The surface this binder covers is a patchwork of helices, loops and bits of strand on a bacterial DUF4174 domain-containing protein, where greasy side chains lie among charged ones. The binder is a 63-residue minibinder with two helices and a loop at each end.

Target sequence: MQSLTGLVVLLSLLQSCASAQPFIVMSDLPNPSHAQSLKTANVAANPDRSQRIEFKLSDYQWQNRILLVFAPSTDSSQYRQQMQVWQADEAGTGNRDLKLVQILGTGESQVDGRSLNSASVEKLRQQFGITSEEFAVILVGKDGTEKQRSQAPLDLAALFRTIDAMPMRQQEMRSRQ

Starting binder: QSNEASFEPDDTPEERKAKVNDFMRKRYEQLRRLLAALKRMKAAGEGVGEEVAQLEEYLKWVP

Predicted starting complex, target first:
């Protein structure tokens, strides 16, 4: 039962690393982000329905947590239940940087209204082990790794409980003001 | 000295969010480097098995 002593030493090392906070008051830190923000805004204005996009989890790393919803089709009762749950609290999902990705056995797999190409859909199925006939809900953290999964609709209270326990989420909440 | 990201008065909400994400990514990457070093020490016979396990569990749930 020496975990507290080892944890204190480890946290002391973390505090020392954290003290290397960016005193680097670099005037240039936000400039590249501003250019990228302008490009992102332009893309989101009117997605081209004739184009299917490549989806890569790495494109969202350190920006979003991802909620992957796998379903056979939009006719699935579990799919409809999950969409009702998702829509019930836009502020809560937005505040946690959640992005919904729908992966359908039939119909249009999508993120932000943009249809995913078939190679991306197949790669996601292989990576997470979900067939086109299955329903699954999977939470992916900002590091791109799976944190939680369910074979039935996952309510927002359970999802937020998992996210709100994360140290990065706790830092986000401290930094809101 | 704060454990939080550094903000500018003119930062938009999106810019503040990006700064928090970048700060936490850098801290996470530093801790992963520490974990790699501890794993090398463990492989060399150092008694750091508990520290490795604790840091592995912590990092699993950071992001």
């Amino acid at each position: 039962m020496q975990s507290l002593t080892g944890l204190v030493v480890l946290l002391s090392l973390l505090q020392s690393c954290a003290s290397a906070q960016p005193f680097i008051v670099m005037s240039d830190l936000p400039n590249p982000s501003h250019a990228q923000s302008l490009k992102t805004a332009n893309v989101a204005a009117n997605p081209d329905r004739s184009q299917r996009i490549e989806f890569k989890l790495s494109d969202y790393q350190w920006q979003n947590r991802i909620l992957l919803v796998f379903a056979p089709s939009t006719d699935s009762s579990q799919y409809r239940q999950q969409m009702q749950v998702w829509q019930a609290d836009e502020a809560g999902t937005g505040n946690r940087d959640l992005k919904l990705v729908q992966i359908l056995g039939t119909g249009e797999s999508q993120v932000d209204g943009r249809s995913l190409n078939s190679a991306s859909v197949e790669k996601l199925r292989q990576q997470f082990g979900i067939t086109s006939e299955e329903f699954a809900v999977i939470l992916v953290g900002k590091d791109g790794t799976e944190k939680q999964r369910s074979q039935a609709p996952l309510d927002l209270a359970a999802l937020f409980r998992t996210i709100d326990a994360m140290p990065m989420r706790q830092q986000e909440m401290r930094s809101r003001q | 000295q704060s454990n939080e990201a550094s903000f500018e008065p003119d930062d938009t909400p999106e810019e503040r969010k990006a700064k928090v994400n970048d700060f936490m990514r850098k801290r996470y990457e530093q801790l992963r480097r520490l974990l790699a070093a501890l794993k090398r020490m463990k492989a060399a016979g150092e008694g750091v098995g508990e520290e490795v396990a604790q840091l592995e569990e912590y990092l699993k749930w950071v992001p």

The structures here are computed, and each effect on binding reflects a prediction model's judgment of the interface, with nothing measured. Each variant makes one swap in the running best, initially the starting binder, and is compared with it. The modelled pose moves in every variant, so contacts can change far from the swap.

## Position 58

Does the binder's second helix notice Y58F, which removes a hydroxyl group? Predicted binding is about the same, and the starting binder remains the running best. Tyr58 lies against the target's Pro167, and phenylalanine does likewise. Aromatic faces pair well with proline, so the ring probably matters more here than the hydroxyl.

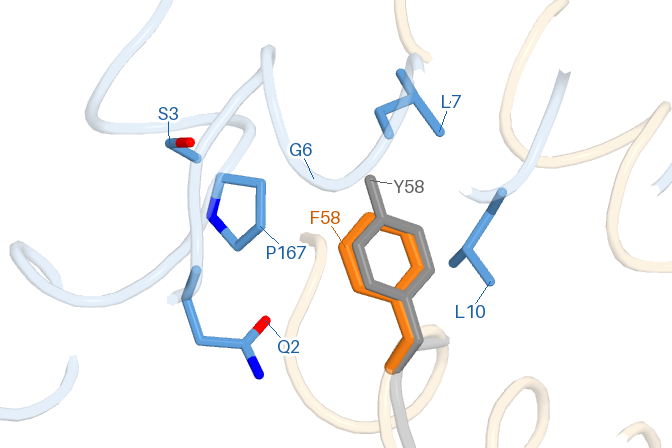
Y58F near target Leu7, Leu10 and Pro167, with the old side chain gray, the new one orange and target residues blue. Here and below, any dashes link polar atoms that lie close in one sampled model; the text counts only contacts that most of the models share.

## Position 60

What happens when K60D reverses a charge in the second helix? Predicted binding is weaker, and the swap is dropped. Either residue hydrogen-bonds through its backbone to the target's Lys147. Elsewhere, however, binder Trp61 leaves Lys147, Leu55 leaves target Leu10, and Pro63 loses its backbone bond to target Lys142. Aspartate, a poor helix former, may unsettle this end of the binder.

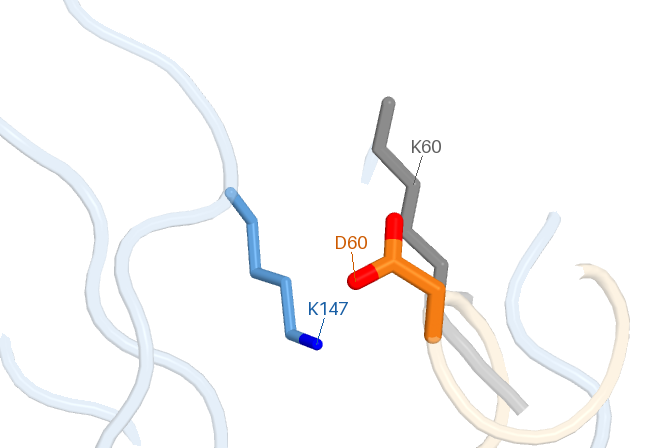
K60D beside target Lys147.

## Position 1

Can Q1R, at the tip of the binder's opening loop, make a difference? Predicted affinity is essentially unchanged, so Gln1 stays. Neither glutamine nor arginine keeps a steady hold on the target, leaving the added charge without a partner.

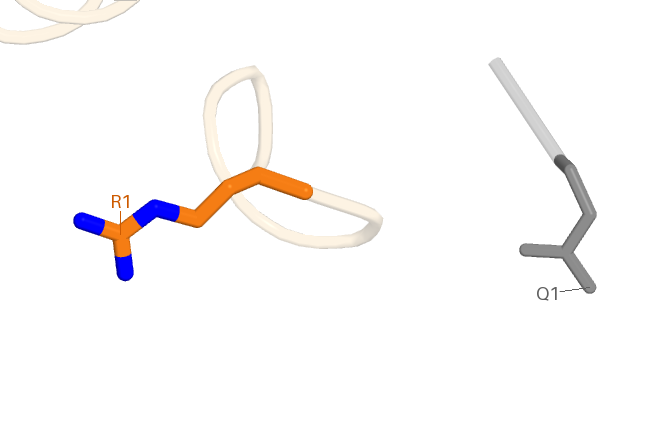
Q1R, with no target residue near enough to draw.

## Position 34

How does the first helix take L34E, a greasy side chain turned acidic? Predicted binding holds about level, and the running best stands. Leu34 only grazes the target's Leu10 and Leu13, and glutamate makes no lasting contact. Binder Leu31 and Leu55 also part from target Leu14 and Leu10, which suggests that little depends on this leucine-rich edge.

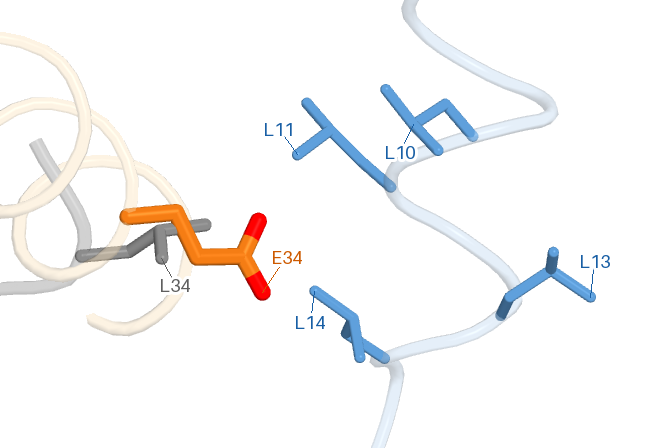
L34E with target Leu10, Leu11, Leu13 and Leu14.

## Position 3

What does N3R do in the opening loop? It leaves predicted affinity much as it was and is not kept. Asn3 has no steady partner, while the longer arginine just brushes the target's Phe23. Binder Leu31 also reaches target Leu13, without evident benefit.

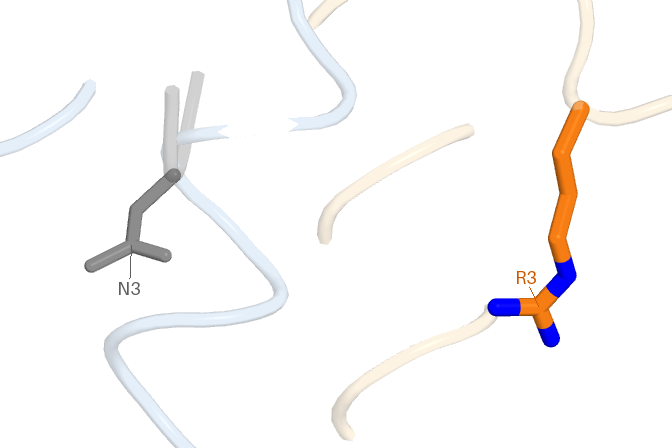
N3R, shown without target residues because none is close enough.

## Position 63

What comes of P63A at the binder's last residue? Predicted binding is stronger, and this variant becomes the running best. Pro63 rests against the target's Trp62, Lys142 and Asp143. Alanine keeps Trp62 and trades the charged pair for Met168, while the backbone hydrogen bonds to target Arg65 and Lys142 survive.

Other contacts rearrange. Binder Val62 settles against Met168 and Met24 moves from target Gln171 to Glu172, while Asn21 leaves Met168 and Leu55 leaves Leu10. Removing proline's rigid ring plausibly lets the tail fit the nonpolar surface better without giving up its backbone anchors.

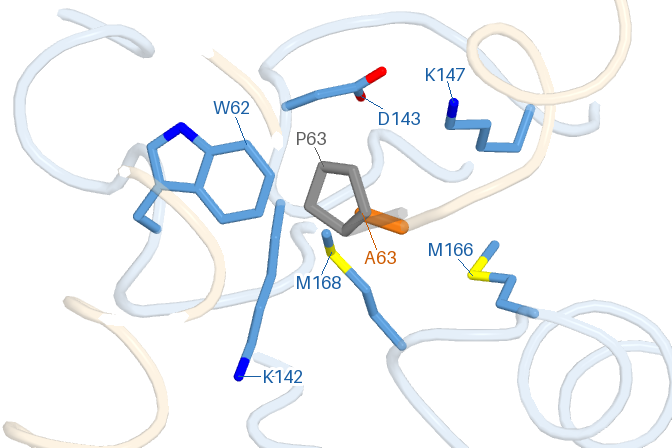
P63A among target Trp62, Lys142, Asp143 and Met168.

## Position 17

How does K17Q, which removes a charge from the first helix, compare? Predicted affinity is similar, so the running best keeps Lys17. The lysine forms a salt bridge with the target's Asp97 and lies along Arg176. Glutamine gives up Arg176 but hydrogen-bonds to Asp97, and a neutral donor appears to serve about as well.

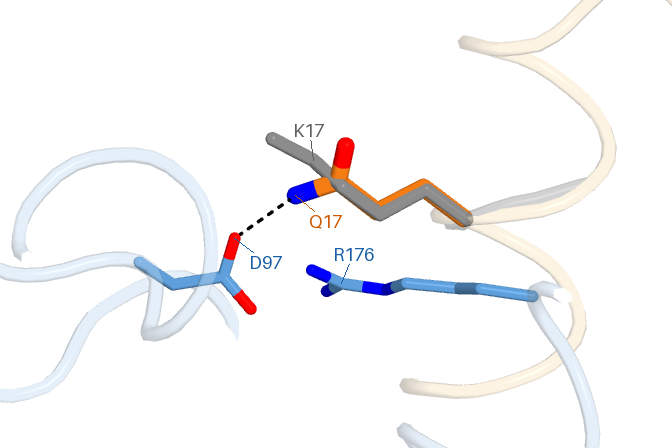
K17Q with target Asp97 and Arg176.

## Position 24

What if M24Y puts an aromatic ring into the first helix? The swap is computed to be favorable and joins P63A in the running best. Met24 touches the target's Trp62, Met168 and Glu172. Tyrosine keeps Trp62 and Met168, lets go of Glu172, and reaches Pro167 and Gln171, hydrogen-bonding to the latter.

Nearby, binder Val20 meets Gln171 and Asn21 regains Met168, though Val62 no longer presses against that methionine. Tyrosine seems suited to a nonpolar patch with a polar rim, offering a broad ring and a hydroxyl. This variant alone cannot separate their contributions.

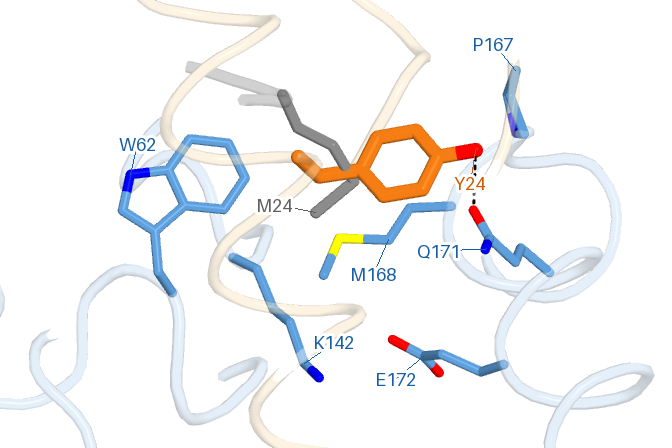
M24Y among target Trp62, Pro167, Met168, Gln171 and Glu172.

## Position 30

Does Q30I, a nonpolar swap in the first helix, change anything? Predicted binding scarcely moves, and Gln30 is retained. Glutamine skims the target's Leu14 and Ala18, and isoleucine skims Cys17 instead. A greasy side chain helps mainly when buried, and this one apparently stays too far out.

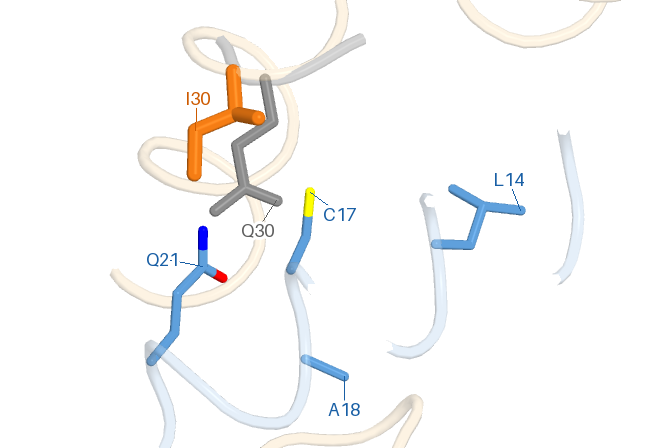
Q30I near target Leu14, Cys17 and Ala18.

## Position 60 with alanine

What happens when K60A cuts the lysine back to a methyl group? Predicted affinity stays about level, and the running best is unchanged. The hydrogen bond to target Lys147 comes from the backbone, so alanine makes it too. The long, positive side chain thus looks dispensable. Although tested in an earlier design, K60D probably suffered from something particular to aspartate, such as its negative charge or backbone preferences.

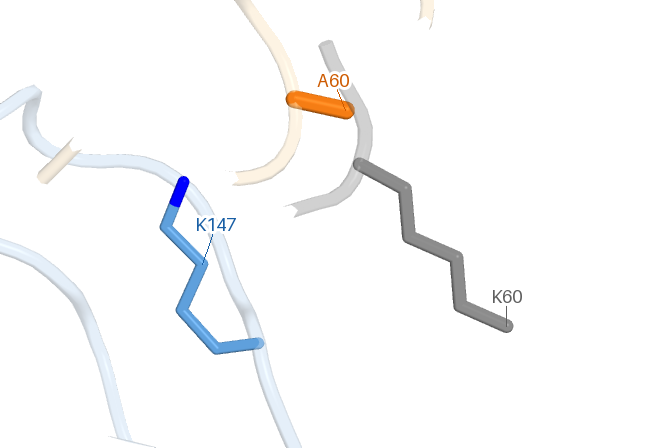
K60A next to target Lys147.

## Position 51

How does E51D, a shorter acid in the second helix, fare? Predicted binding is comparable, and the swap is set aside. Glu51 has no consistent target contact, and aspartate comes only fleetingly near the target's Leu4, which offers a charge nothing to pair with.

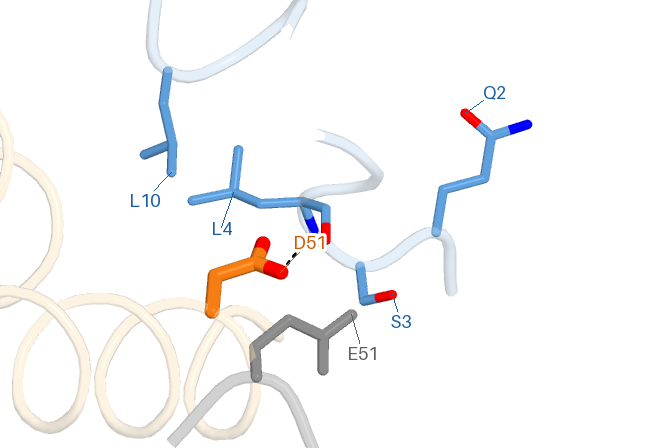
E51D near target Gln2, Ser3, Leu4 and Leu10.

## Position 22

What does the bulk of D22W do on the first helix? Predicted affinity shows no real change, so Asp22 remains. Aspartate glances off the target's Ile24, whereas tryptophan lies against Met26 and Leu29. Binder Leu55 regains target Leu10, but Tyr24 loses target Trp62. The new nonpolar contacts may be offset by that loss at the center.

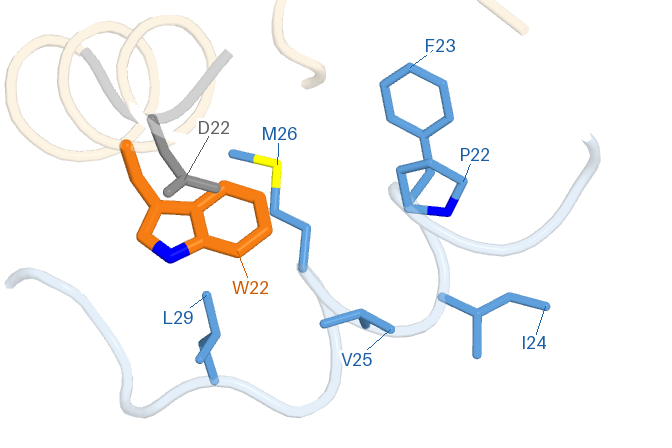
D22W with target Ile24, Met26 and Leu29.

## Position 3 with leucine

Does the opening loop respond to N3L? Predicted binding is much the same, and the swap is not adopted. In the running best, Asn3 lightly touches the target's Gln15 and Gln171. Leucine sits more firmly against Gln171, but binder Val20 loses that same residue, so one contact may simply replace another.

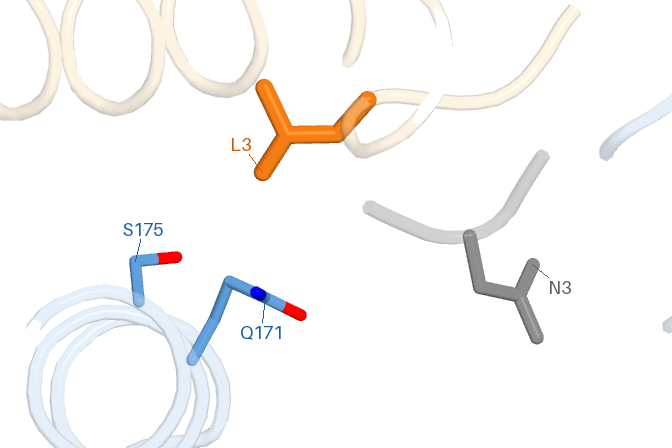
N3L with target Gln171 and Ser175.

## Position 27

What follows from R27E, a charge reversal in the first helix? Predicted affinity is nearly unaltered, and Arg27 stays. Neither side chain engages the target steadily, which probably explains why the sign of the charge matters so little.

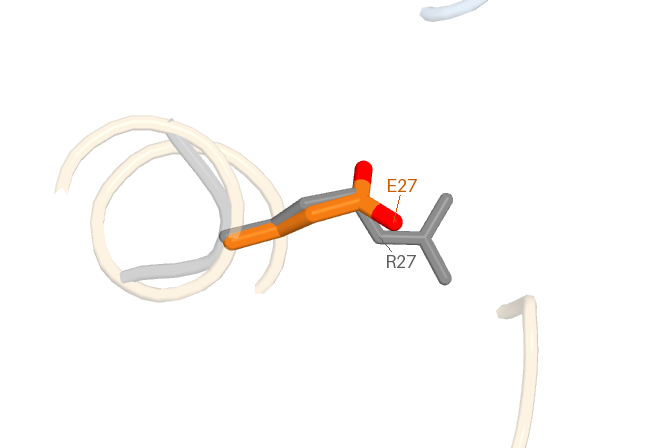
R27E, with no target residue within drawing range.

## Position 26

Where does K26W, a large ring on the first helix, leave the design? Predicted binding ends up about where it was, and the running best holds. Lys26 brushes the target's Phe23 and Ile24, while tryptophan leans on Ala18 and Gln21. The contacts do not explain why this fuller touch brings no gain.

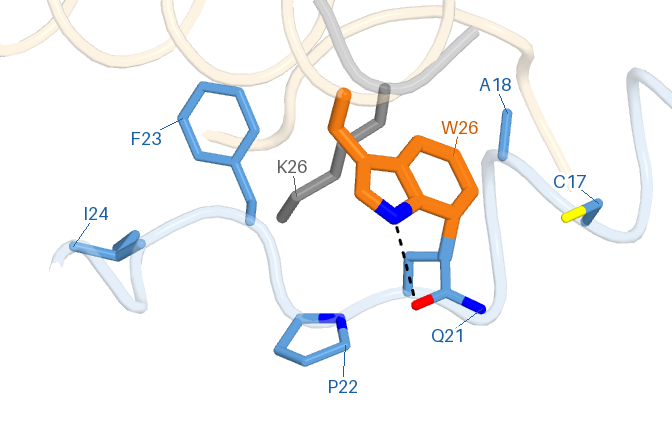
K26W near target Ala18, Gln21, Phe23 and Ile24.

## Position 27 with histidine

What about the compact, mostly neutral ring of R27H? Predicted affinity is similar, and the swap is left behind. Histidine, like arginine and glutamate, finds no regular target partner, so this position appears to lie outside the working interface.

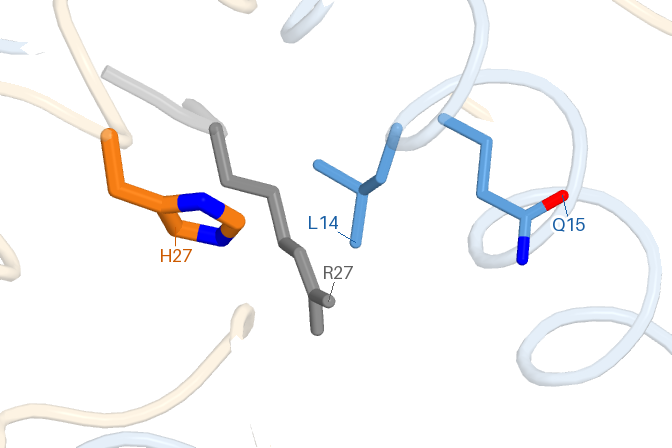
R27H with target Leu14 and Gln15.

## Position 21

What happens when N21A removes an amide from the first helix? Predicted binding is about even, and the running best keeps Asn21. Asparagine hydrogen-bonds to the target's Lys142 and the backbone of Trp62, and nestles against Trp62 and Met168. Alanine loses the bonds and only grazes those last residues.

Meanwhile, binder Gln30 and Glu51 meet target Leu14 and Leu10. These contacts may compensate, or the lost bonds may be worth little, since polar groups must give up water to form them.

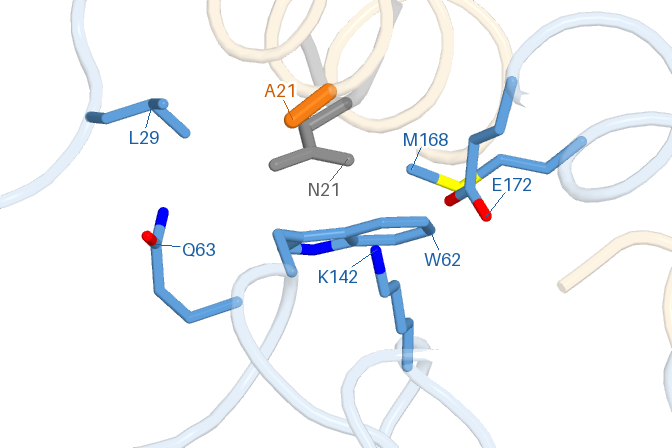
N21A among target Trp62, Lys142 and Met168.

## Position 18

Does A18D, which adds an acid to the first helix, register? It has little effect on predicted affinity and is not carried forward. Neither residue has a stable target contact. Binder Ala5 gains a backbone hydrogen bond to target Gln171 and Leu55 returns to target Leu10, with no clear payoff.

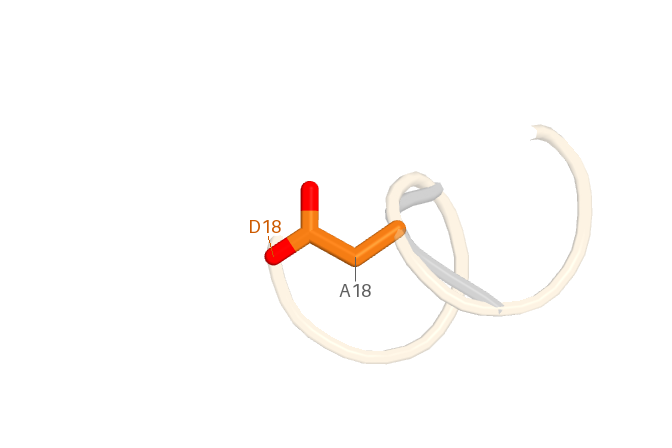
A18D, with no target residue close enough to show.

## Position 4

How does E4M, an acid turned nonpolar in the opening loop, turn out? Predicted binding is roughly unchanged, so Glu4 stays. Glutamate lies against the target's Gln171 and forms a salt bridge with Arg174. Methionine keeps only the Gln171 contact, and binder Leu31 slips off target Leu14. The bridge seems to add little, as is common for charge pairs on flexible loops.

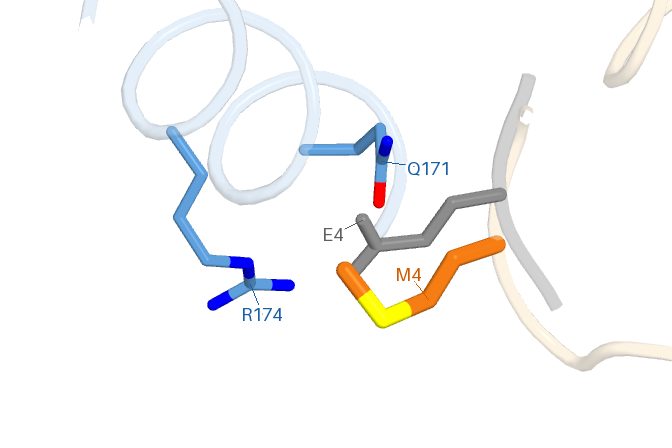
E4M with target Gln171 and Arg174.

## What the target asks of a binder

The best design overall carries P63A and M24Y. Its predicted binding is far stronger than the starting binder's, and its interface is modelled with confidence.

Final binder: QSNEASFEPDDTPEERKAKVNDFYRKRYEQLRRLLAALKRMKAAGEGVGEEVAQLEEYLKWVA

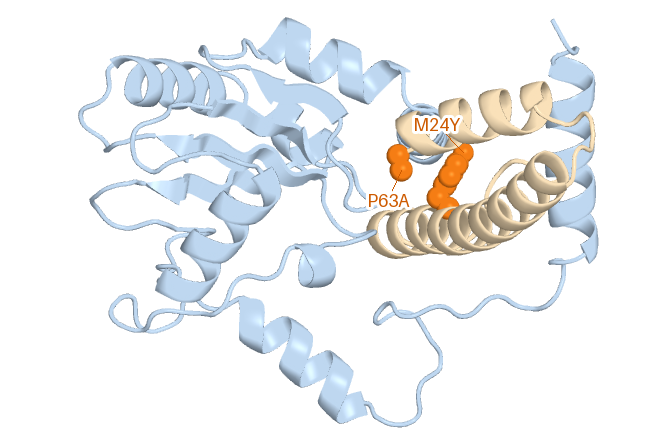
The final complex, with the target pale blue, the binder pale orange and the side chains that differ from the start as orange spheres.

The predictions favor a close fit around the target's Trp62, Pro167, Met168 and Gln171. At binder position 24 they prefer tyrosine to methionine, with the ring on the nonpolar patch and a hydrogen bond to Gln171. At position 63 they prefer a small alanine to proline, touching Trp62 and Met168 while its backbone holds Arg65 and Lys142.

Around that core, either tyrosine or phenylalanine at binder position 58 covers target Pro167, and either lysine or glutamine at 17 pairs with target Asp97. Position 60 binds through its backbone and accepts lysine or alanine. Binder Phe7, Arg16, Val20, Arg25, Tyr28, Trp61 and Val62 also line the modelled interface, but no variant tests what they need.

The swap to avoid is aspartate at 60, where predicted binding is weaker. Extra nonpolar bulk at binder positions 3, 22, 26 and 30 brings no computed gain, nor do charge changes at 1, 18 and 27. Even the hydrogen bonds of Asn21 and the salt bridge of Glu4 can each go with little predicted cost. What the predictions reward is a better fit at the central patch, with the tail's backbone bonds intact.